Engineer: The target is the RNA-binding S4 domain-containing protein from Roseobacteraceae, possibly one domain of it, and the binder is a nanobody. Both chains are numbered sequentially from their first residue, not by an antibody scheme.

Target sequence: MTDSSGIPSMRIDKWLWHARFFKTRGRASEIAGSGGLRVNGARISKPAHLVRVGDVLTFQQERQTRIVEITRMTERRGPAPEAQSAYIDCSPEPVHDPGAPQSLPGRPDKKQRRQARQSGLGRLE

Starting design: QVQLVESGGGLVQAGDSLTLSCAASGRTSSIHRMGWFRQHPGKEREFVASILSSDGITYYADSVKGRFTISRDDVKNMVYLQMNSLKPEDTAVYYCAAIALRSGYGVRKATIYWGQGTQVTVSS

In silico complex, binder last:
Amino acid sequence: MTDSSGIPSMRIDKWLWHARFFKTRGRASEIAGSGGLRVNGARISKPAHLVRVGDVLTFQQERQTRIVEITRMTERRGPAPEAQSAYIDCSPEPVHDPGAPQSLPGRPDKKQRRQARQSGLGRLE
Amino acid sequence: QVQLVESGGGLVQAGDSLTLSCAASGRTSSIHRMGWFRQHPGKEREFVASILSSDGITYYADSVKGRFTISRDDVKNMVYLQMNSLKPEDTAVYYCAAIALRSGYGVRKATIYWGQGTQVTVSS
């Protein structure tokens, strides 16, 4: 898919699924529609929001803040090496407090979220 | 390791122009992209502009399109932000940032480096 400038584009939910950030497209759509995803620092709310090469995405994945730059549009959800070739991973190193319970569901601590917000090209949540 | 130093901030009047500079040093050959963010008082940092090292493609936030221009000088390892038609809403600390590729599995991993920031104040 190309935008009006002729630059290849695709839906952000599909790209996230192809790039293997989420196991299903439905989960990717849910995250993209939740208000927790930023494209070049701007919060988006629609799973059909179009992204293109060079866009920087910020979102939460499994208690980790991810910051990634899209380097290629994808044709399919392929094997992990193919998926990983579609982006540059700019995410901060996961901060894991050894004293914190490992089983706490889905809740990153405040320090981890703040560090991620400070280190991204885009705004972080 | 990459170090970034901003300069050129200051106090100006609405409608004025100002040029920010960012000098990169260290492992500058690893830099994939450089750019500018700004932080308004009490707010999170927001993207302003960036430029790719490879082909010079530029990206701008909607709020600055047509008024701000990012450029680079590859010889001096400098990135500039020309800010025209400044408004009081542009008042912020401006930070230079760089995405520097890490060695290893091709170009899949990078580190983001930040400068210390330079204050821009636009009075009405």

Engineer: How does the starting design sit?

Analyst: Mostly on its long CDR3. In the model, the backbones of binder R108 and A110 hydrogen-bond with the backbone of target D89, while binder K109 and R102 form salt bridges with target D89 and E93. Binder L101 packs on target I88, and binder I99 and I112 pack on target C90. From CDR1, binder R33 pairs with target E69 and its side chain bonds to the backbone of G54; H32 also bonds to E69. The binder's framework reaches target R38, N40 and the tail at Q118 to L121. Structures and binding effects alike are computed, not measured, so however plausible they look, they remain predictions.

Engineer: Is R108H+I112T an upgrade over the best design so far for binding?

Analyst: No, it's a predicted downgrade, and a large one. Binder R108 had its backbone bond with target D89, and I112 packed on target C90. With both replacements, the model can't place the binder reliably, so neither contact can be counted on. Threonine is smaller and more polar than isoleucine, which may suit C90 less well, but the two effects can't be separated.

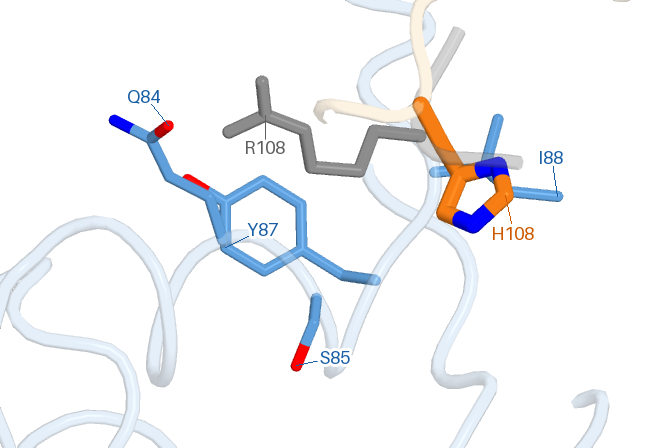
R108H beside target residues Q84, S85, Y87 and I88, with the old side chain in gray, the new one in orange and the target in blue. Each close-up shows one of several predicted models, with close polar atoms joined by dashes; the text counts only contacts that most of the models share.

Engineer: Does L101N reduce binding to the target?

Analyst: Yes, the prediction is a plain reduction. Binder L101, in CDR3, packed on target I88; N101 finds no lasting partner. The binder also shifts, and its F37 and W114 lose packing on target L121 and S119. Probably a polar asparagine is a poor match for greasy I88.

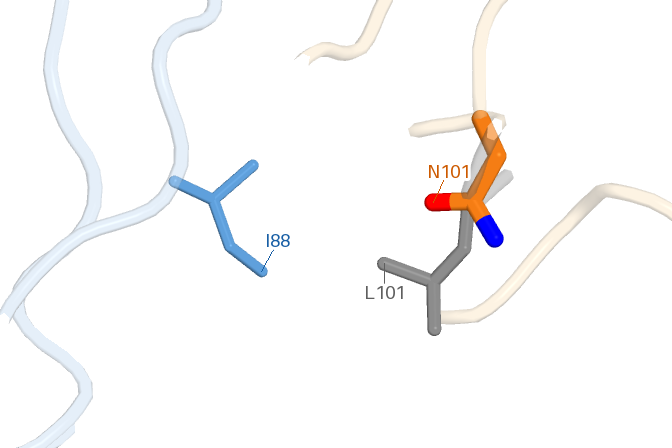
L101N beside target residue I88.

Engineer: Basic question: what does L101I+K109A do to affinity for the target?

Analyst: Reduces it, by a large predicted margin. Binder I101 still packs on target I88, as leucine did. At 109, lysine's salt bridge with target D89 is gone, and the short alanine hardly reaches D89 or I88. Losing that charge pair may contribute, but the binder also shifts and the replacements came together, so the cause stays open.

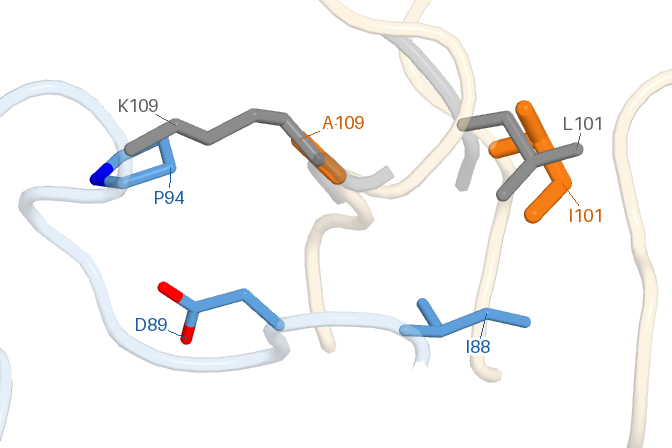
K109A and L101I beside target residues I88, D89 and P94.

Engineer: Is L52Y+I112P an upgrade over the best design so far?

Analyst: No, it's a large downgrade by prediction. Binder L52, in CDR2, made only marginal contact with target E69, whereas I112 packed on target C90. The model loses its reliable placement with this pair. Proline is smaller and more rigid than isoleucine, so it may fill the space by C90 poorly, but this variant can't say which replacement is responsible.

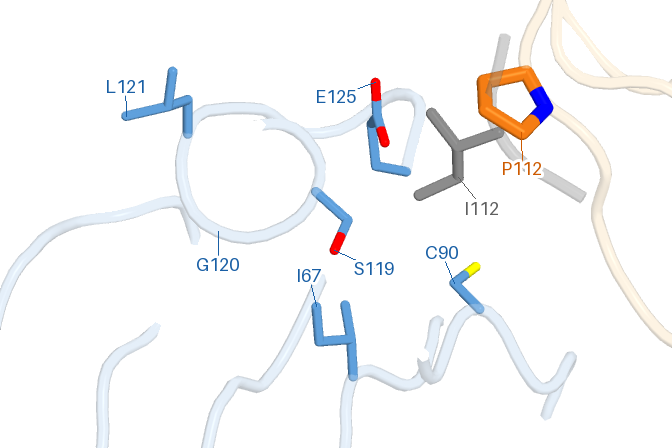
I112P beside target residues I67, C90, S119, G120, L121 and E125.

Engineer: Does I99F+R108T reduce binding to the target?

Analyst: No, it's predicted to increase it, so both replacements are carried forward. Binder F99 still packs on target C90 and now reaches L121 as well. T108 keeps the backbone bond with target D89 and adds packing on I88. Nearby, binder V107 begins packing on target Q84 and Y87. The larger aromatic ring at 99 probably helps cover the greasy surface, though the pair shares the credit. K109 loses its salt bridge with target D89 here, so that pairing doesn't look indispensable.

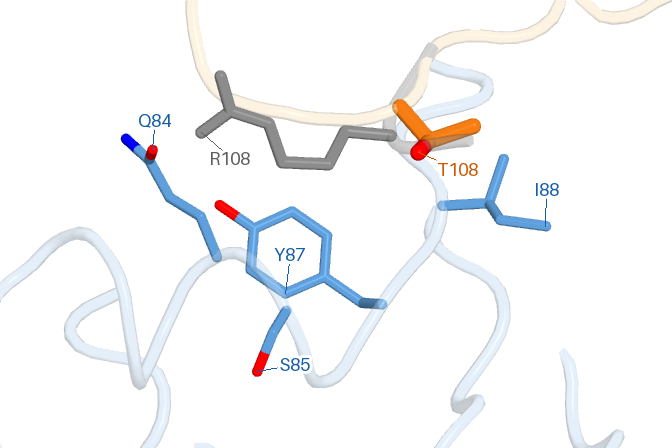
R108T beside target residues Q84, S85, Y87 and I88.

Engineer: On that new best, what does L52H+V107L do to affinity?

Analyst: Reduces it, plainly, in the prediction. Binder H52 gains a hydrogen bond to target E69, but L107 loses the packing that V107 had on target Q84 and Y87. The binder shifts: R33 now packs on target E69 and F99 on V56, while F37 lets go of G120 and R45 of Q118. The lost packing at 107 may outweigh the new bond, but that's only an inference from a joint change.

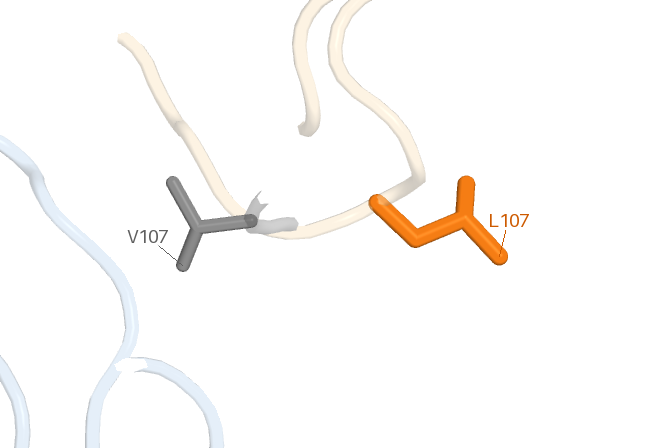
V107L, with the old binder laid onto the new pose; no target residue is close enough to be drawn.

Engineer: Is V107Y+A110I an upgrade over the best design so far?

Analyst: No, it's a downgrade, and the predicted loss is large. Before, binder V107 packed on target Q84 and Y87, while A110 held its backbone bond with target D89 and packed on C90. Afterwards the model has no dependable placement. Both new side chains are much bulkier, so crowding is a reasonable guess, but not one this pair can pin to either position.

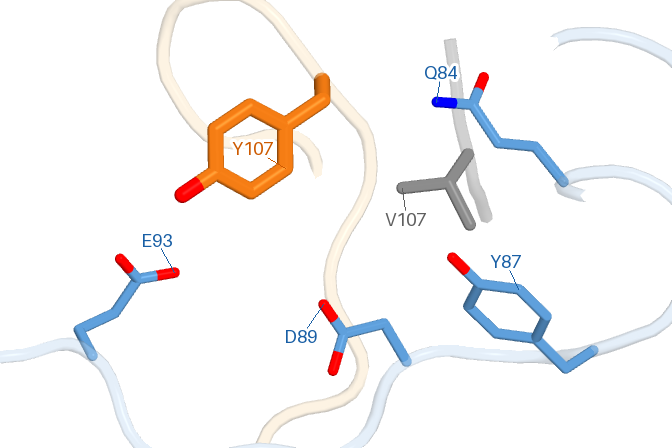
V107Y, laid onto the earlier design's pose, beside target residues Q84, Y87, D89 and E93.

Engineer: Does R33E+G106A reduce binding to the target?

Analyst: Yes, it's expected to reduce it greatly. Binder R33 paired with target E69 and bonded to the backbone of G54; G106 only grazed target Q84. No trustworthy pose survives. R33E puts a negative charge where a positive one faced acidic E69, so repulsion is the likelier cause, though G106A came along with it.

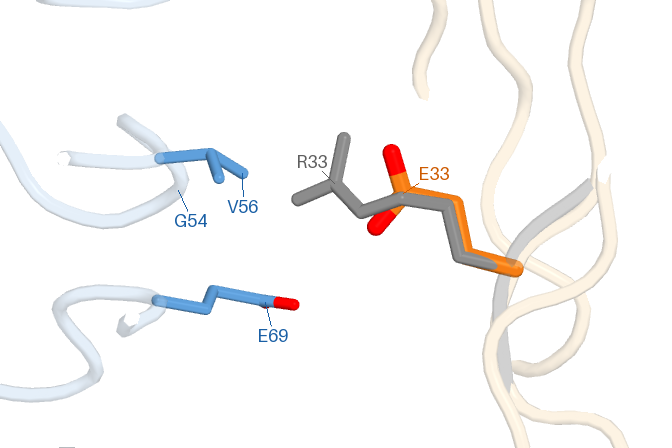
R33E, laid onto the earlier design's pose, beside target residues G54, V56 and E69.

Engineer: And L52Y alone, on the best design so far: what does it do to affinity?

Analyst: Raises it, according to the prediction, and Y52 is carried forward. Where binder L52 hardly met target E69, Y52 hydrogen-bonds to it. Tyrosine's polar group probably suits this acidic residue better than leucine did. The binder shifts much as it did with L52H+V107L, gaining R33 packing on target E69 and F99 packing on V56, and losing the same F37 and R45 contacts. So that shift alone needn't be harmful. The result also turns suspicion for the earlier L52Y+I112P failure towards I112P, although the background was different then.

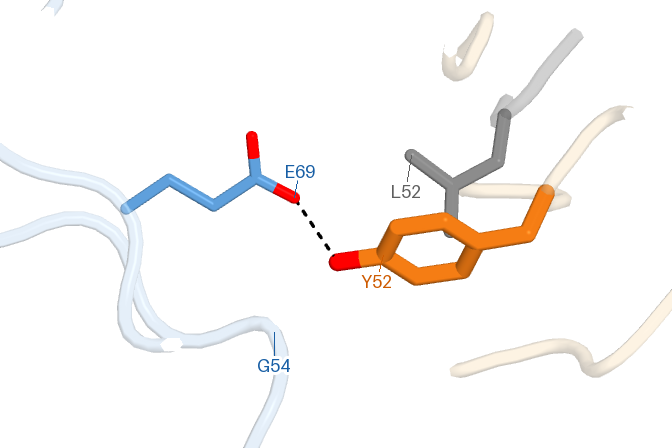
L52Y beside target residues G54 and E69.

Engineer: Is F99Y+R102S an upgrade over the best design so far?

Analyst: No, it's a severe downgrade in the prediction. Binder F99 packed on target V56 and C90, and R102 formed a salt bridge with target E93. The model can't settle on a pose for the variant. Serine has no charge to pair with E93, and tyrosine brings a polar group to a greasy spot; either could matter, and the contacts don't say which.

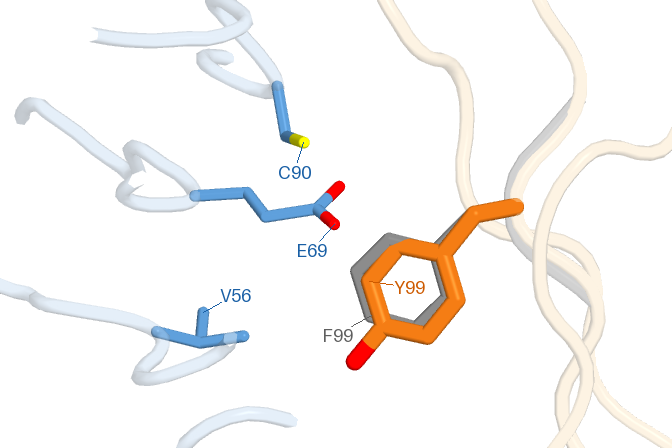
F99Y, laid onto the earlier design's pose, beside target residues V56, E69 and C90.

Engineer: Does A110I, by itself, reduce binding to the target?

Analyst: Yes, and the predicted reduction is large. Binder A110 bonds through its backbone with target D89; with isoleucine there, the placement is no longer reliable. The added bulk probably doesn't fit. Since this replacement is harmful alone, it could account for the V107Y+A110I result, leaving V107Y unjudged.

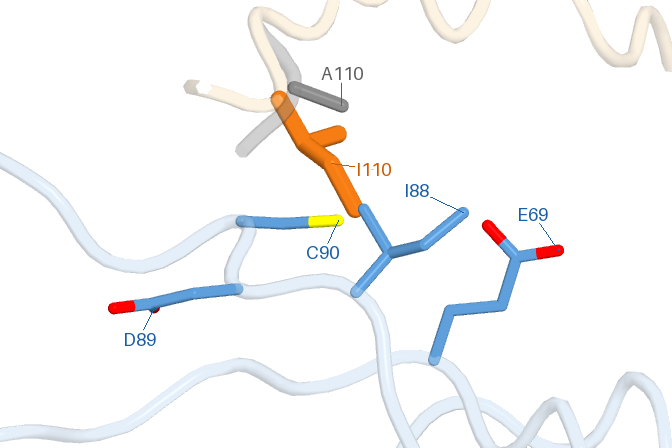
A110I, laid onto the earlier design's pose, beside target residues E69, I88, D89 and C90.

Engineer: What does H32V+R33Q do to affinity for the target?

Analyst: Reduces it, again by a large predicted margin. Binder H32 hydrogen-bonded to target E69 and packed on I88, while R33 paired with E69 and bonded to the backbone of G54. The pose becomes unreliable. Valine can't make a side-chain hydrogen bond and glutamine carries no charge, so both replacements plausibly weaken the hold on E69.

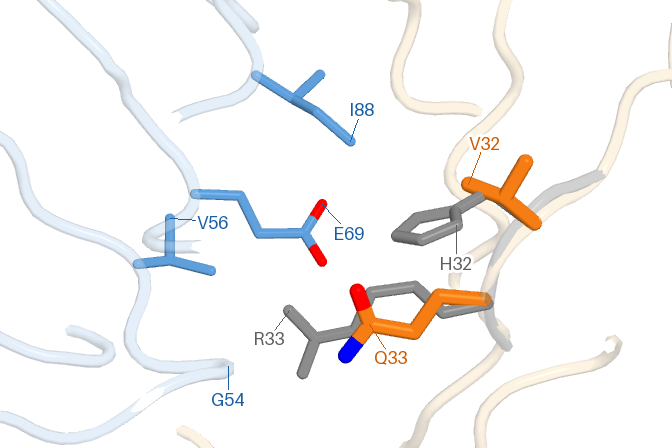
R33Q and H32V, laid onto the earlier design's pose, beside target residues G54, V56, E69 and I88.

Engineer: Is R102K an upgrade over the best design so far?

Analyst: No, it's a sideways move in the prediction, so R102 stays. Lysine keeps the positive charge, and with it the salt bridge to target E93. That fits the idea that charge is what counts here.

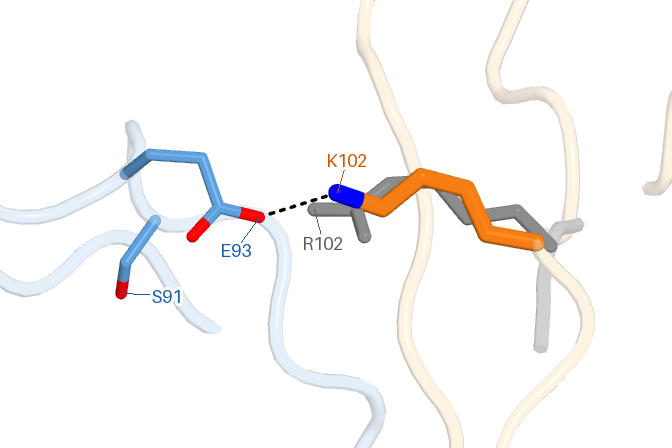
R102K beside target residues S91 and E93.

Engineer: Does R33N+G106Q reduce binding to the target?

Analyst: Yes, the model predicts a large reduction, with no dependable pose. Asparagine is shorter than arginine and uncharged, so it can't replace the salt bridge with target E69. G106 had only slight contact with target Q84, but its replacement isn't tested separately.

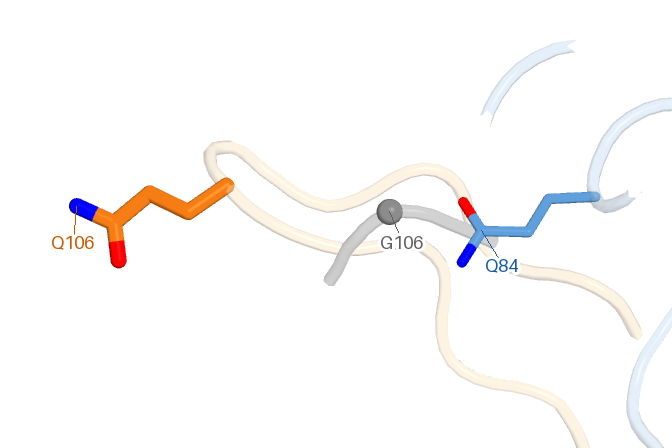
G106Q, laid onto the earlier design's pose, beside target residue Q84.

Engineer: What does Y52W+Y59M do to affinity?

Analyst: Raises it, by prediction, and both replacements are carried forward. Binder W52 keeps the hydrogen bond to target E69 and adds packing on G54. M59, also in CDR2, packs on G54 where Y59 had packed on target I7. Tryptophan's larger aromatic surface may help, but the gain belongs to the pair.

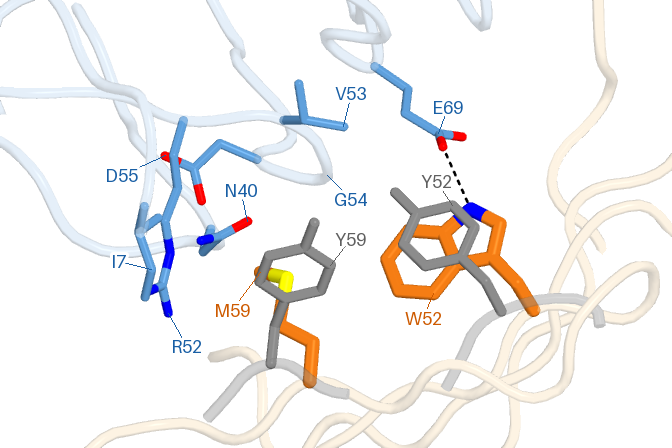
Y59M and Y52W beside target residues I7, N40, R52, V53, G54, D55 and E69.

Engineer: Is V107A+Y113N an upgrade over the best design so far?

Analyst: No, it's a sideways move as predicted, so neither is adopted. Binder A107 still packs on target Q84 and Y87 but loses D89, and position 113 has no steady contact either way. Elsewhere, L101 loses its packing on target I88, while M59 gains packing on D55 and K109 regains its salt bridge with D89. These gains and losses may roughly cancel.

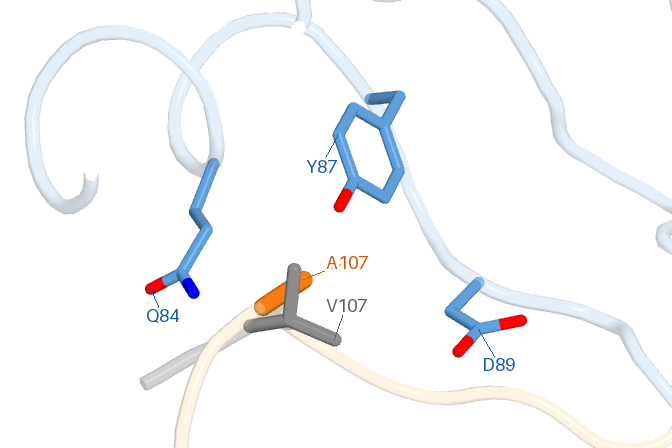
V107A beside target residues Q84, Y87 and D89.

Engineer: Which design is the overall best?

Analyst: The one carrying L52W, Y59M, I99F and R108T relative to the start. It's predicted to bind far better than the starting design.

Final design: QVQLVESGGGLVQAGDSLTLSCAASGRTSSIHRMGWFRQHPGKEREFVASIWSSDGITMYADSVKGRFTISRDDVKNMVYLQMNSLKPEDTAVYYCAAFALRSGYGVTKATIYWGQGTQVTVSS

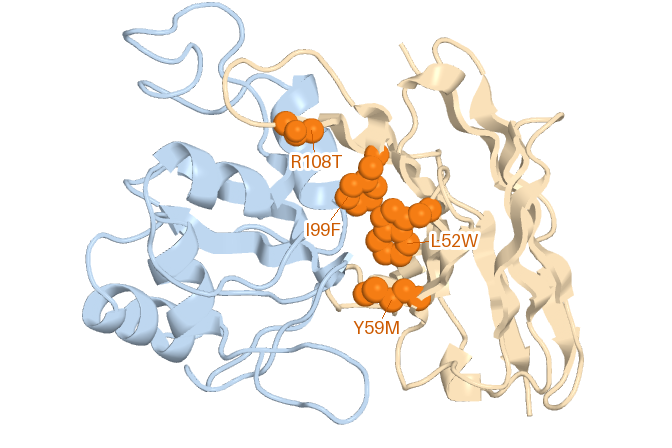
The whole final complex, with the target in pale blue, the binder in pale orange and the side chains that differ from the start as orange spheres.

Engineer: So what does this target want from a binder?

Analyst: The predictions favor a positive charge facing each acidic patch. Keep arginine at 33 for target E69 and G54: glutamate, glutamine and asparagine there all went with large losses, though always beside another replacement. At 102, arginine or lysine serves E93. At 52, choose an aromatic side chain that can also hydrogen-bond to E69, such as tyrosine or tryptophan.

Along target I88 and C90, the predictions favor greasy side chains: leucine at 101, phenylalanine at 99 and isoleucine at 112. Asparagine at 101 is harmful alone; the warnings against tyrosine at 99 and threonine or proline at 112 come from joint changes. Keep 110 small, since isoleucine fails there alone. Threonine at 108 and methionine at 59 appear only in improved pairs, so their own shares are unknown. Valine at 107 is a sound default, with alanine apparently tolerated.